Interviewer: The target is the Tat pathway signal sequence domain protein from Negativicutes.

Target sequence: MNRRDFLRNAICMGAGAVLAPLLLADRVEAAWQEPVPFGVPVRETNLSFGPLENRTRTDAIIVHHIGNTNADVSAATVHAWHKANGWSGIGYHFLIRKDGTVERGRPMDTVGAHCYGENSHTVGVNIVGNFEAAWPEKAQLDAAARLLCALSVYYGFAPQKNTIFGHRDFNATACPGCNLYGLLPALIEQAHTFYMAGG

Starting nanobody, numbered sequentially along the chain: QWQLVESGGGLVQAGGSLRLSCTASGFTLSDYNFGWYRQTAGNEREWVAFINIGGNTLYADSVKGRFTISRDNAKNTVYLQMNSLKPEDTAVYYCAARRLGYRSKVHWGQGTPVTVSS

Predicted complex (target, then binder):
């Protein structure tokens, strides 16, 4: 809410003052939100971060898994782990729980901490699990396809092989695990189908 | 000083059409992503349609196939063509604009009411 909205509301208060303070407060408090990948329900996490940098260009998405556990860990848990390592907080921008719930990690337009050498131009998406040993749930893959599509449209690229990667495409790691990595072409094709259909 | 102004709302029979416009003044729309949102009394504002700088679009499931968002950067205007309107589409419709970037400000219009009668 800018000052002109305040002034306009104050003028209306002269004619109908009973509701003006409440309406003004509601408008001010609703004026700022983190970007939400459109068409994707996001569970907001309200996590506190240390210093973050603005990411000014985004041309790819990198898919991850947890790796060291197949347990259904939350974005808040990963945030605590990453802060314990001395980082500003969770390095991924989004995290997909075992039931397909998409949780907010790091603010979407900030530099991540998820892929050495690639953080300044990519969004990091973590699908919760250990996909060296286990398989993603269908709910996770469905949510991932919609999230990859929405992010791709938001940043202005098509979801395809040269824009959606696994972590192992860039670093010496098993992440996102052999099972998820083997599914990545099908996941990309599903996201691309949504992209061509408008979501 | 800049603002977004919606127009084109009104009363329409179910099955009818309306075209909403959102015109910017005081800034250039070409660097902005846009969304249309709607709100009914007592509910949170819900997203309806999105268009990026390059013209790619996304739609809420409830309007896909019936609504079309478009942009005309030369006129500093974004449109929402609403076809096959239903009573559940009754709401105040808002346009919103945002640049890419951490903590970029969301610019909201004042809203335009749409009523779809049975």
């Amino acid at each position: 809410m800018n000052r002109r909205d305040f002034l306009r509301n104050a003028i209306c208060m002269g004619a109908g003052a009973v509701l003006a303070p409440l309406l003004l407060a509601d408008r001010v408090e609703a004026a700022w939100q983190e970007p939400v990948p459109f068409g994707v329900p996001v569970r907001e996490t309200n996590l506190s971060f240390g210093p973050l940098e603005n990411r000014t260009r985004t041309d790819a998405i990198i898919v991850h898994h947890i790796g060291n556990t197949n347990a259904d860990v939350s974005a808040a848990t990963v945030h605590a782990w990453h802060k314990a390592n001395g980082w500003s907080g969770i390095g991924y921008h989004f995290l997909i729980r075992k039931d397909g719930t998409v949780e907010r990690g790091r603010p979407m337009d900030t530099v991540g901490a998820h892929c050495y050498g690639e953080n300044s131009h990519t969004v990091g998406v973590n699908i919760v699990g250990n996909f060296e040993a286990a398989w993603p749930e269908k709910a996770q893959l469905d949510a991932a396809a919609r999230l990859l599509c929405a992010l791709s449209v938001y940043y202005g690229f098509a979801p395809q092989k040269n824009t959606i990667f696994g972590h192992r495409d860039f670093n010496a790691t098993a992440c996102p695990g052999c099972n998820l990595y083997g599914l990545l072409p099908a996941l990309i094709e599903q996201a691309h189908t949504f992209y061509m259909a408008g979501g | 000083q800049w603002q977004l102004v919606e127009s084109g709302g009104g009363l329409v029979q179910a099955g009818g059409s309306l075209r909403l416009s959102c015109t910017a003044s005081g800034f250039t729309l070409s660097d902005y992503n846009f969304g249309w949102y709607r709100q009914t009394a007592g509910n949170e504002r819900e997203w309806v349609a999105f268009i990026n700088i390059g013209g790619n679009t996304l739609y809420a499931d409830s309007v896909k196939g019936r609504f079309t968002i478009s942009r005309d950067n030369a006129k500093n205007t974004v449109y929402l063509q609403m076809n096959s309107l239903k009573p559940e589409d009754t709401a105040v419709y808002y346009c919103a604009a945002r640049r890419l970037g951490y903590r970029s400000k969301v610019h909201w219009g004042q809203g335009t009411p749409v009523t779809v009668s049975s």

Designer: Every structure and binding outcome here comes from computation, not experiment.

Interviewer: Round one is R103L, in the binder's CDR3, where the arginine rests against target W32. Is the binder predicted to bind better?

Designer: No, far worse. The variant has no reliable pose, so its contacts can't be read. Leucine may lack the reach or polarity this position needs.

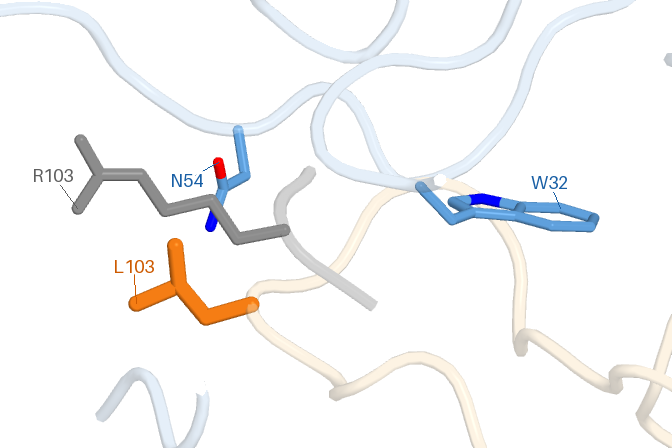
R103L near target W32 and N54, with the old side chain gray, the new one orange and target residues blue. Each close-up shows one of several predicted models, with close polar atoms joined by dashes; a bond that most other predictions lack is treated as absent in the text.

Interviewer: Round two is G101Y. The glycine's backbone hydrogen-bonds to target D109. Is predicted binding gained or reduced?

Designer: Greatly reduced, again without a dependable pose. A bulky ring probably doesn't fit this part of the loop. The starting design stays.

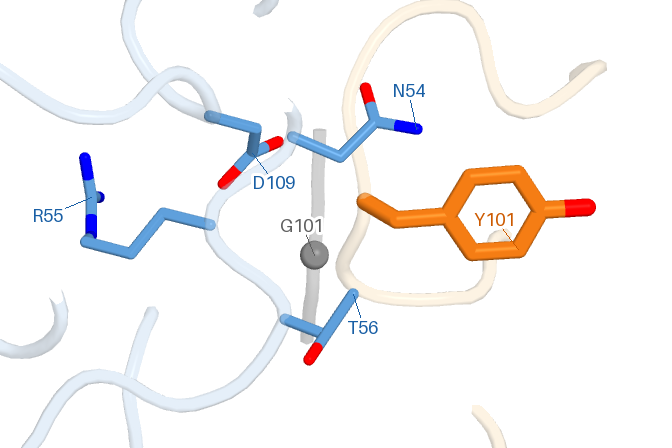
G101Y beside target N54, R55, T56 and D109.

Interviewer: In round three, R98I replaces an arginine that hydrogen-bonds to target Q33's backbone and lies against P35. What does it do to modelled affinity?

Designer: Raises it, making this the running best. I98 sits against target F38 and Y154, and those aromatic rings likely suit a hydrophobic neighbor. The pose shifts, and binder Y102 loses its contacts with target N54 and P107.

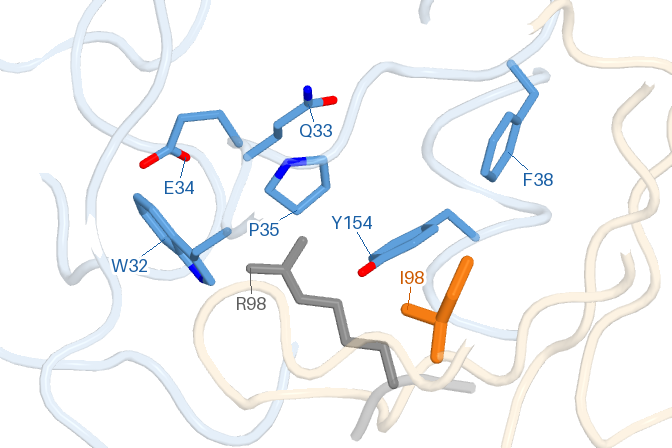
R98I with target Q33, P35, F38 and Y154.

Interviewer: Round four is N33D, in CDR1. The asparagine hydrogen-bonds to target Y154's backbone. Is binding expected to be stronger than the running best's?

Designer: No, predicted binding weakens sharply, and the pose is uncertain. Asparagine can donate a hydrogen bond to a backbone carbonyl, while charged aspartate cannot, which may explain the loss.

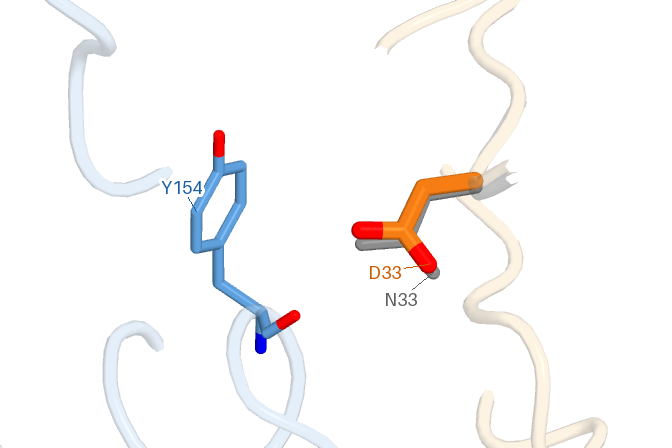
N33D near target Y154, with the variant overlaid on the earlier pose.

Interviewer: Round five is Y59L/G101Q/S104L. Binder Y59 shares a backbone hydrogen bond with target G198, G101 now only grazes target R55, T56 and D109, and S104 hydrogen-bonds to target Q33's backbone. These replacements would impair recognition: true?

Designer: True, predicted recognition is badly impaired. With three replacements and no trustworthy pose, none can be singled out.

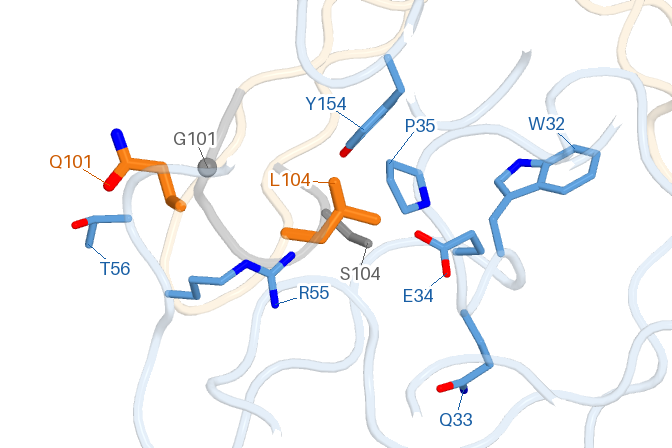
S104L and G101Q with target W32, Q33, R55, T56 and Y154.

Interviewer: Round six is I98L, at the isoleucine lying against target F38 and Y154. Does the binder bind better in the prediction?

Designer: No, far worse. L98 only brushes target F38. The two side chains are similarly hydrophobic, so shape probably matters: isoleucine branches nearer the backbone and seems to fit these rings better.

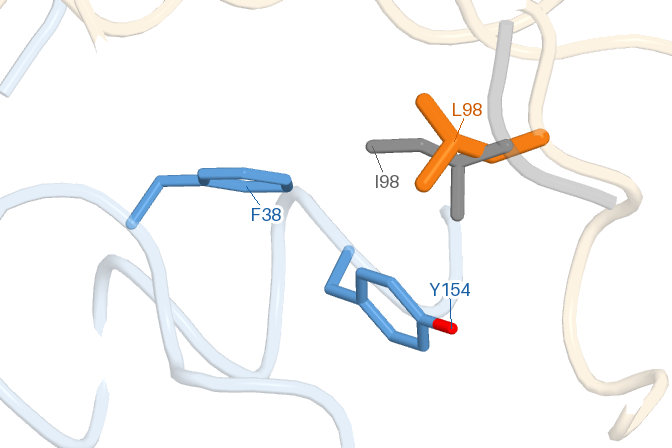
I98L beside target F38 and Y154.

Interviewer: Round seven, S104G, removes the serine that hydrogen-bonds to target Q33's backbone. Is computed binding gained or reduced?

Designer: Neither; it's about the same, and the running best keeps serine. The pose shifts, leaving G104 in faint contact with target W32. The serine's bond appears dispensable.

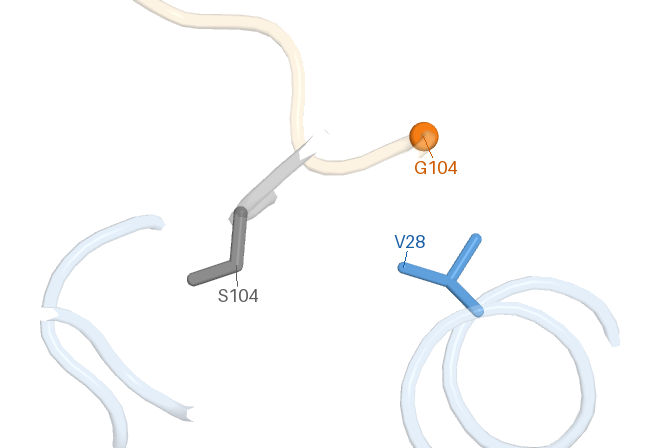
S104G near target V28, with the old binder overlaid on the new pose.

Interviewer: Round eight, S104M, replaces that same serine at target Q33. Would it be true to say this impairs recognition?

Designer: Yes, predicted recognition suffers greatly. M104 does lie against target E34 and Y154, so the contacts alone don't explain it. Perhaps a long nonpolar side chain here disturbs how the loop sits.

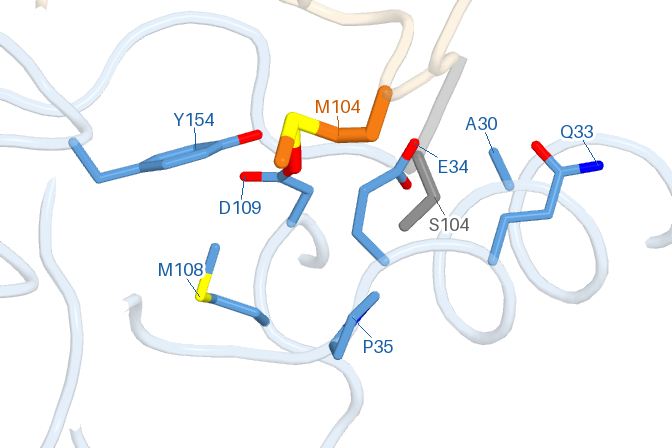
S104M with target Q33, E34, P35 and Y154.

Interviewer: Round nine is K105P. This binder lysine has no consistent contact with the target. What happens to predicted affinity?

Designer: It falls steeply, and no convincing pose emerges. Proline restricts the backbone and removes its amide hydrogen, so it may distort the base of CDR3.

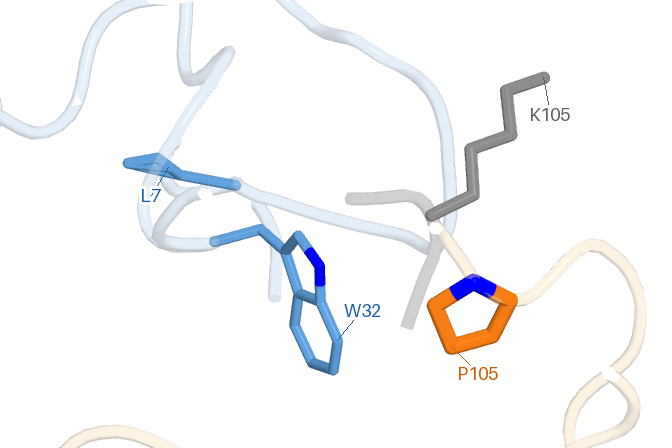
K105P with target L7 and W32.

Interviewer: Round ten is I98R/L100P/R103D. Binder I98 touches target F38 and Y154, and L100 touches target Y154 and Y155. R103 rests on target W32 and hydrogen-bonds to it through its own backbone. Does stronger binding result?

Designer: No, modelled binding is far weaker, with no reliable pose. Undoing R98I and reversing the charge at 103 are both plausible causes, but this round can't separate the three replacements.

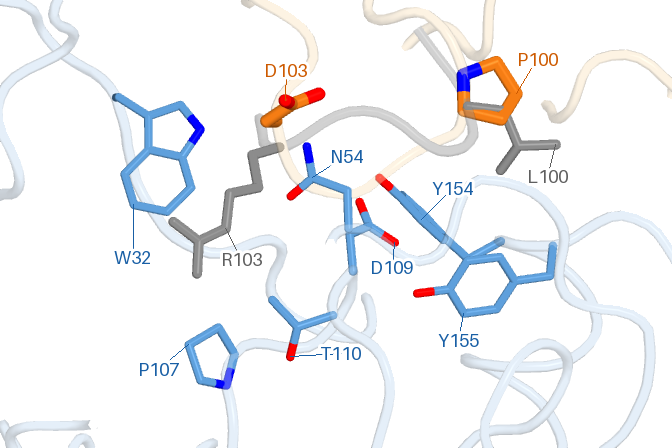
R103D and L100P overlaid on the earlier pose, with target W32, D109, Y154 and Y155.

Interviewer: Round eleven is N56Q/G101N/Y102Q. Binder N56, in CDR2, leans on target Y195 and hydrogen-bonds to it. G101 skims target R55, T56 and D109, and Y102 just reaches D109. Is the binder predicted to bind better?

Designer: Yes, better, and all three join R98I in the running best. Q56 lies against target V153 and Y195 and hydrogen-bonds to Y195's backbone. N101 nestles against target T56, R57 and Y155, hydrogen-bonds to T58, and bonds through its backbone to N54. Q102 only grazes target N54 and D109. A compact amide may suit the polar patch around position 101 where tyrosine didn't, and glutamine adds reach at 56, but no single replacement can take the credit.

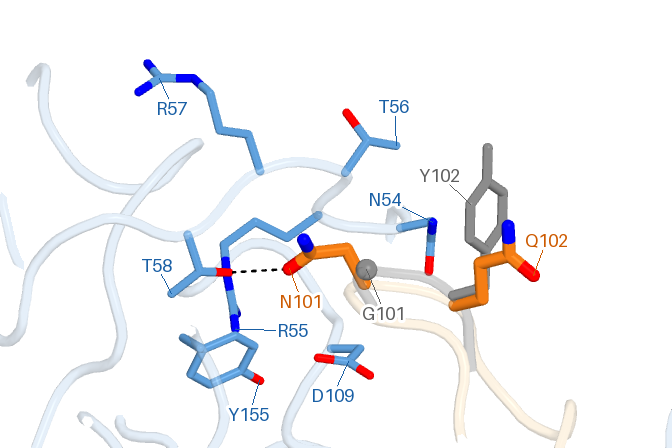
G101N and Y102Q with target N54, T56, R57, T58, D109 and Y155.

Interviewer: Round twelve is L100P alone, at the leucine resting on target Y154 and Y155. Is predicted binding gained or reduced?

Designer: Gained, so it is carried forward. P100 keeps contact with both tyrosines. Binder L58 now also touches target G198, I98 reaches target P35, and N101 adds a hydrogen bond to target T58's backbone. Proline may hold the loop in a favorable shape. It also appeared in round ten, which shows why a combination's result says little about each member.

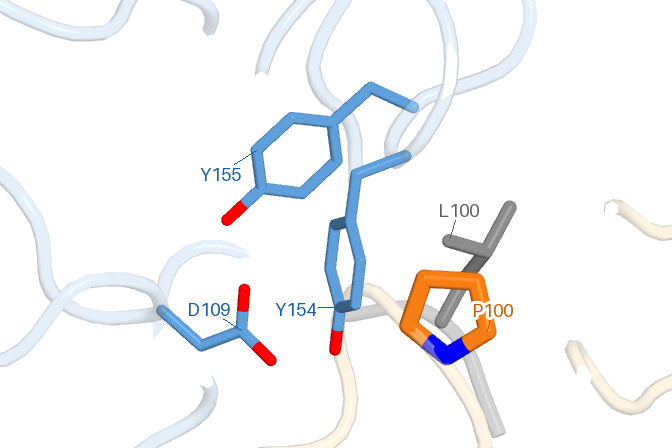
L100P beside target D109, Y154 and Y155.

Interviewer: Round thirteen is I53T/S104N/K105D. Binder I53 has no lasting target contact, S104 now just brushes target Q33, and K105 now forms a salt bridge with target E29. This would impair recognition: true?

Designer: Not true; predicted recognition stays about level, and the running best is unchanged. T53 and D105 make no consistent contact, while N104 skims target W32 and E34. The salt bridge goes, as does a bond from binder R103's backbone to target D109. Neither seems essential, though the replacements could offset one another.

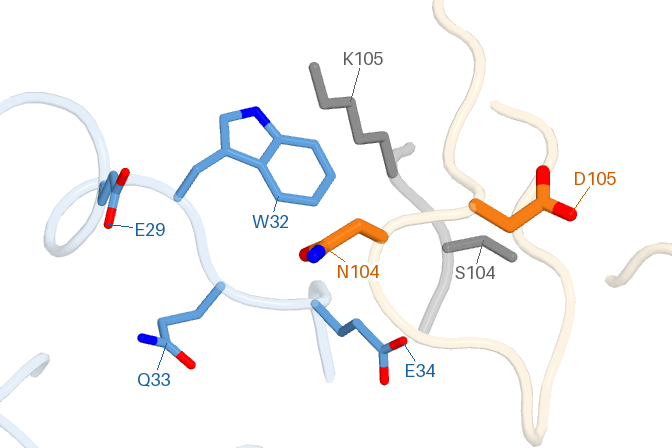
S104N and K105D with target E29, W32, Q33 and E34.

Interviewer: Round fourteen, Q56N/I98R/N101G, restores three starting residues. Binder Q56 contacts target V153 and Y195, I98 contacts target P35 and Y154, and N101 contacts target T56, R57, T58, D109 and Y155. What does this do to computed affinity?

Designer: Lowers it greatly. N56 and R98 resume their starting contacts, and G101 makes only glancing ones. Binder L58 loses target G198, P100 loses target Y155, and R103 loses its backbone bond to target D109. Binder R45 gains contact with target W32, but binder K64 comes near the like-charged target R146. The three replaced residues probably support the wider fit as a group.

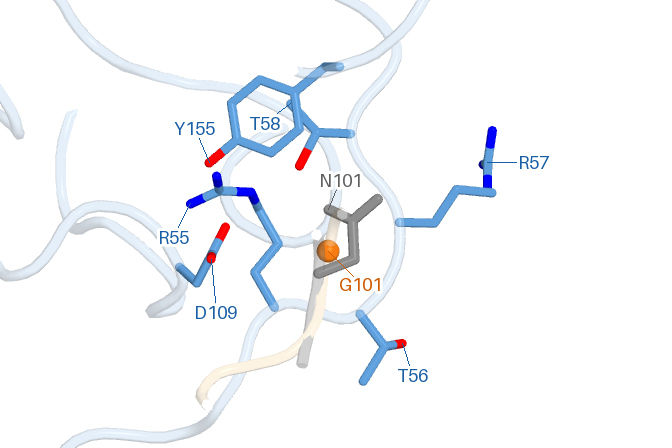
N101G with target T56, R57, T58, D109 and Y155.

Interviewer: Round fifteen is L58Y, in CDR2. The leucine sits against target A150, V153 and G198. Does this bring stronger binding than the running best's?

Designer: No, predicted binding weakens, so leucine stays. Y58 touches target C149, V153, G198 and G199 but not A150, and binder N52 no longer rests against V153. The larger ring probably fits this helix less snugly.

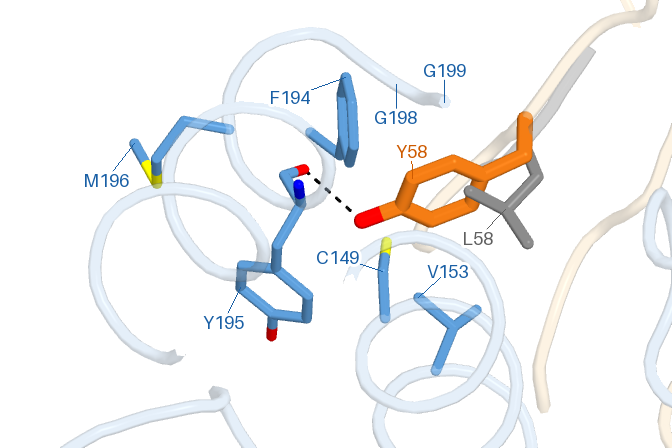
L58Y with target C149, V153, G198 and G199.

Interviewer: Which design is best overall?

Designer: The one carrying N56Q/R98I/L100P/G101N/Y102Q, which is predicted to bind far better than the start.

Its sequence: QWQLVESGGGLVQAGGSLRLSCTASGFTLSDYNFGWYRQTAGNEREWVAFINIGGQTLYADSVKGRFTISRDNAKNTVYLQMNSLKPEDTAVYYCAAIRPNQRSKVHWGQGTPVTVSS

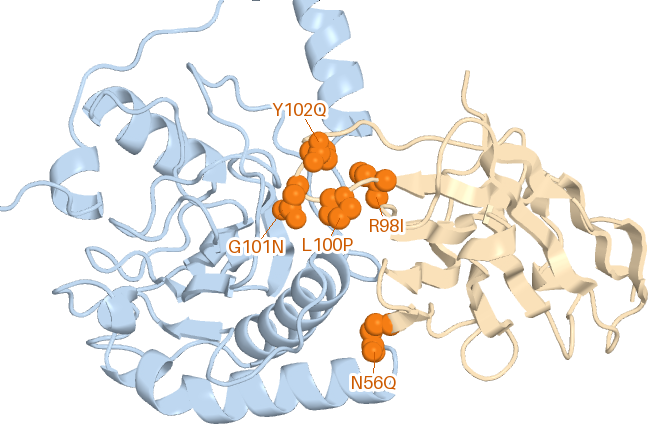
The whole final complex, with the target pale blue, the binder pale orange and side chains that differ from the start as orange spheres.

Interviewer: What does this target want from a binder?

Designer: The predictions favor closely fitted hydrophobic side chains over target P35, F38, A150, V153, Y154 and Y155. In the binder, that means isoleucine at 98, proline at 100 and leucine at 58, alongside Y37, W47 and F50, which touch target F38 but are never varied.

Around that core they favor neutral amides in the binder: N33 for target Y154's backbone, Q56 for target Y195, and N101 for the patch around target T58, though the last two are supported only in combinations. They also favor keeping binder R103, which ends up against target N54, D109 and T110.

The replacements to avoid, by the same predictions, are aspartate at binder position 33, tyrosine at 58 or 101, leucine at 98 or 103, and proline at 105. Position 104 seems to accept small or polar residues, but not long hydrophobic ones.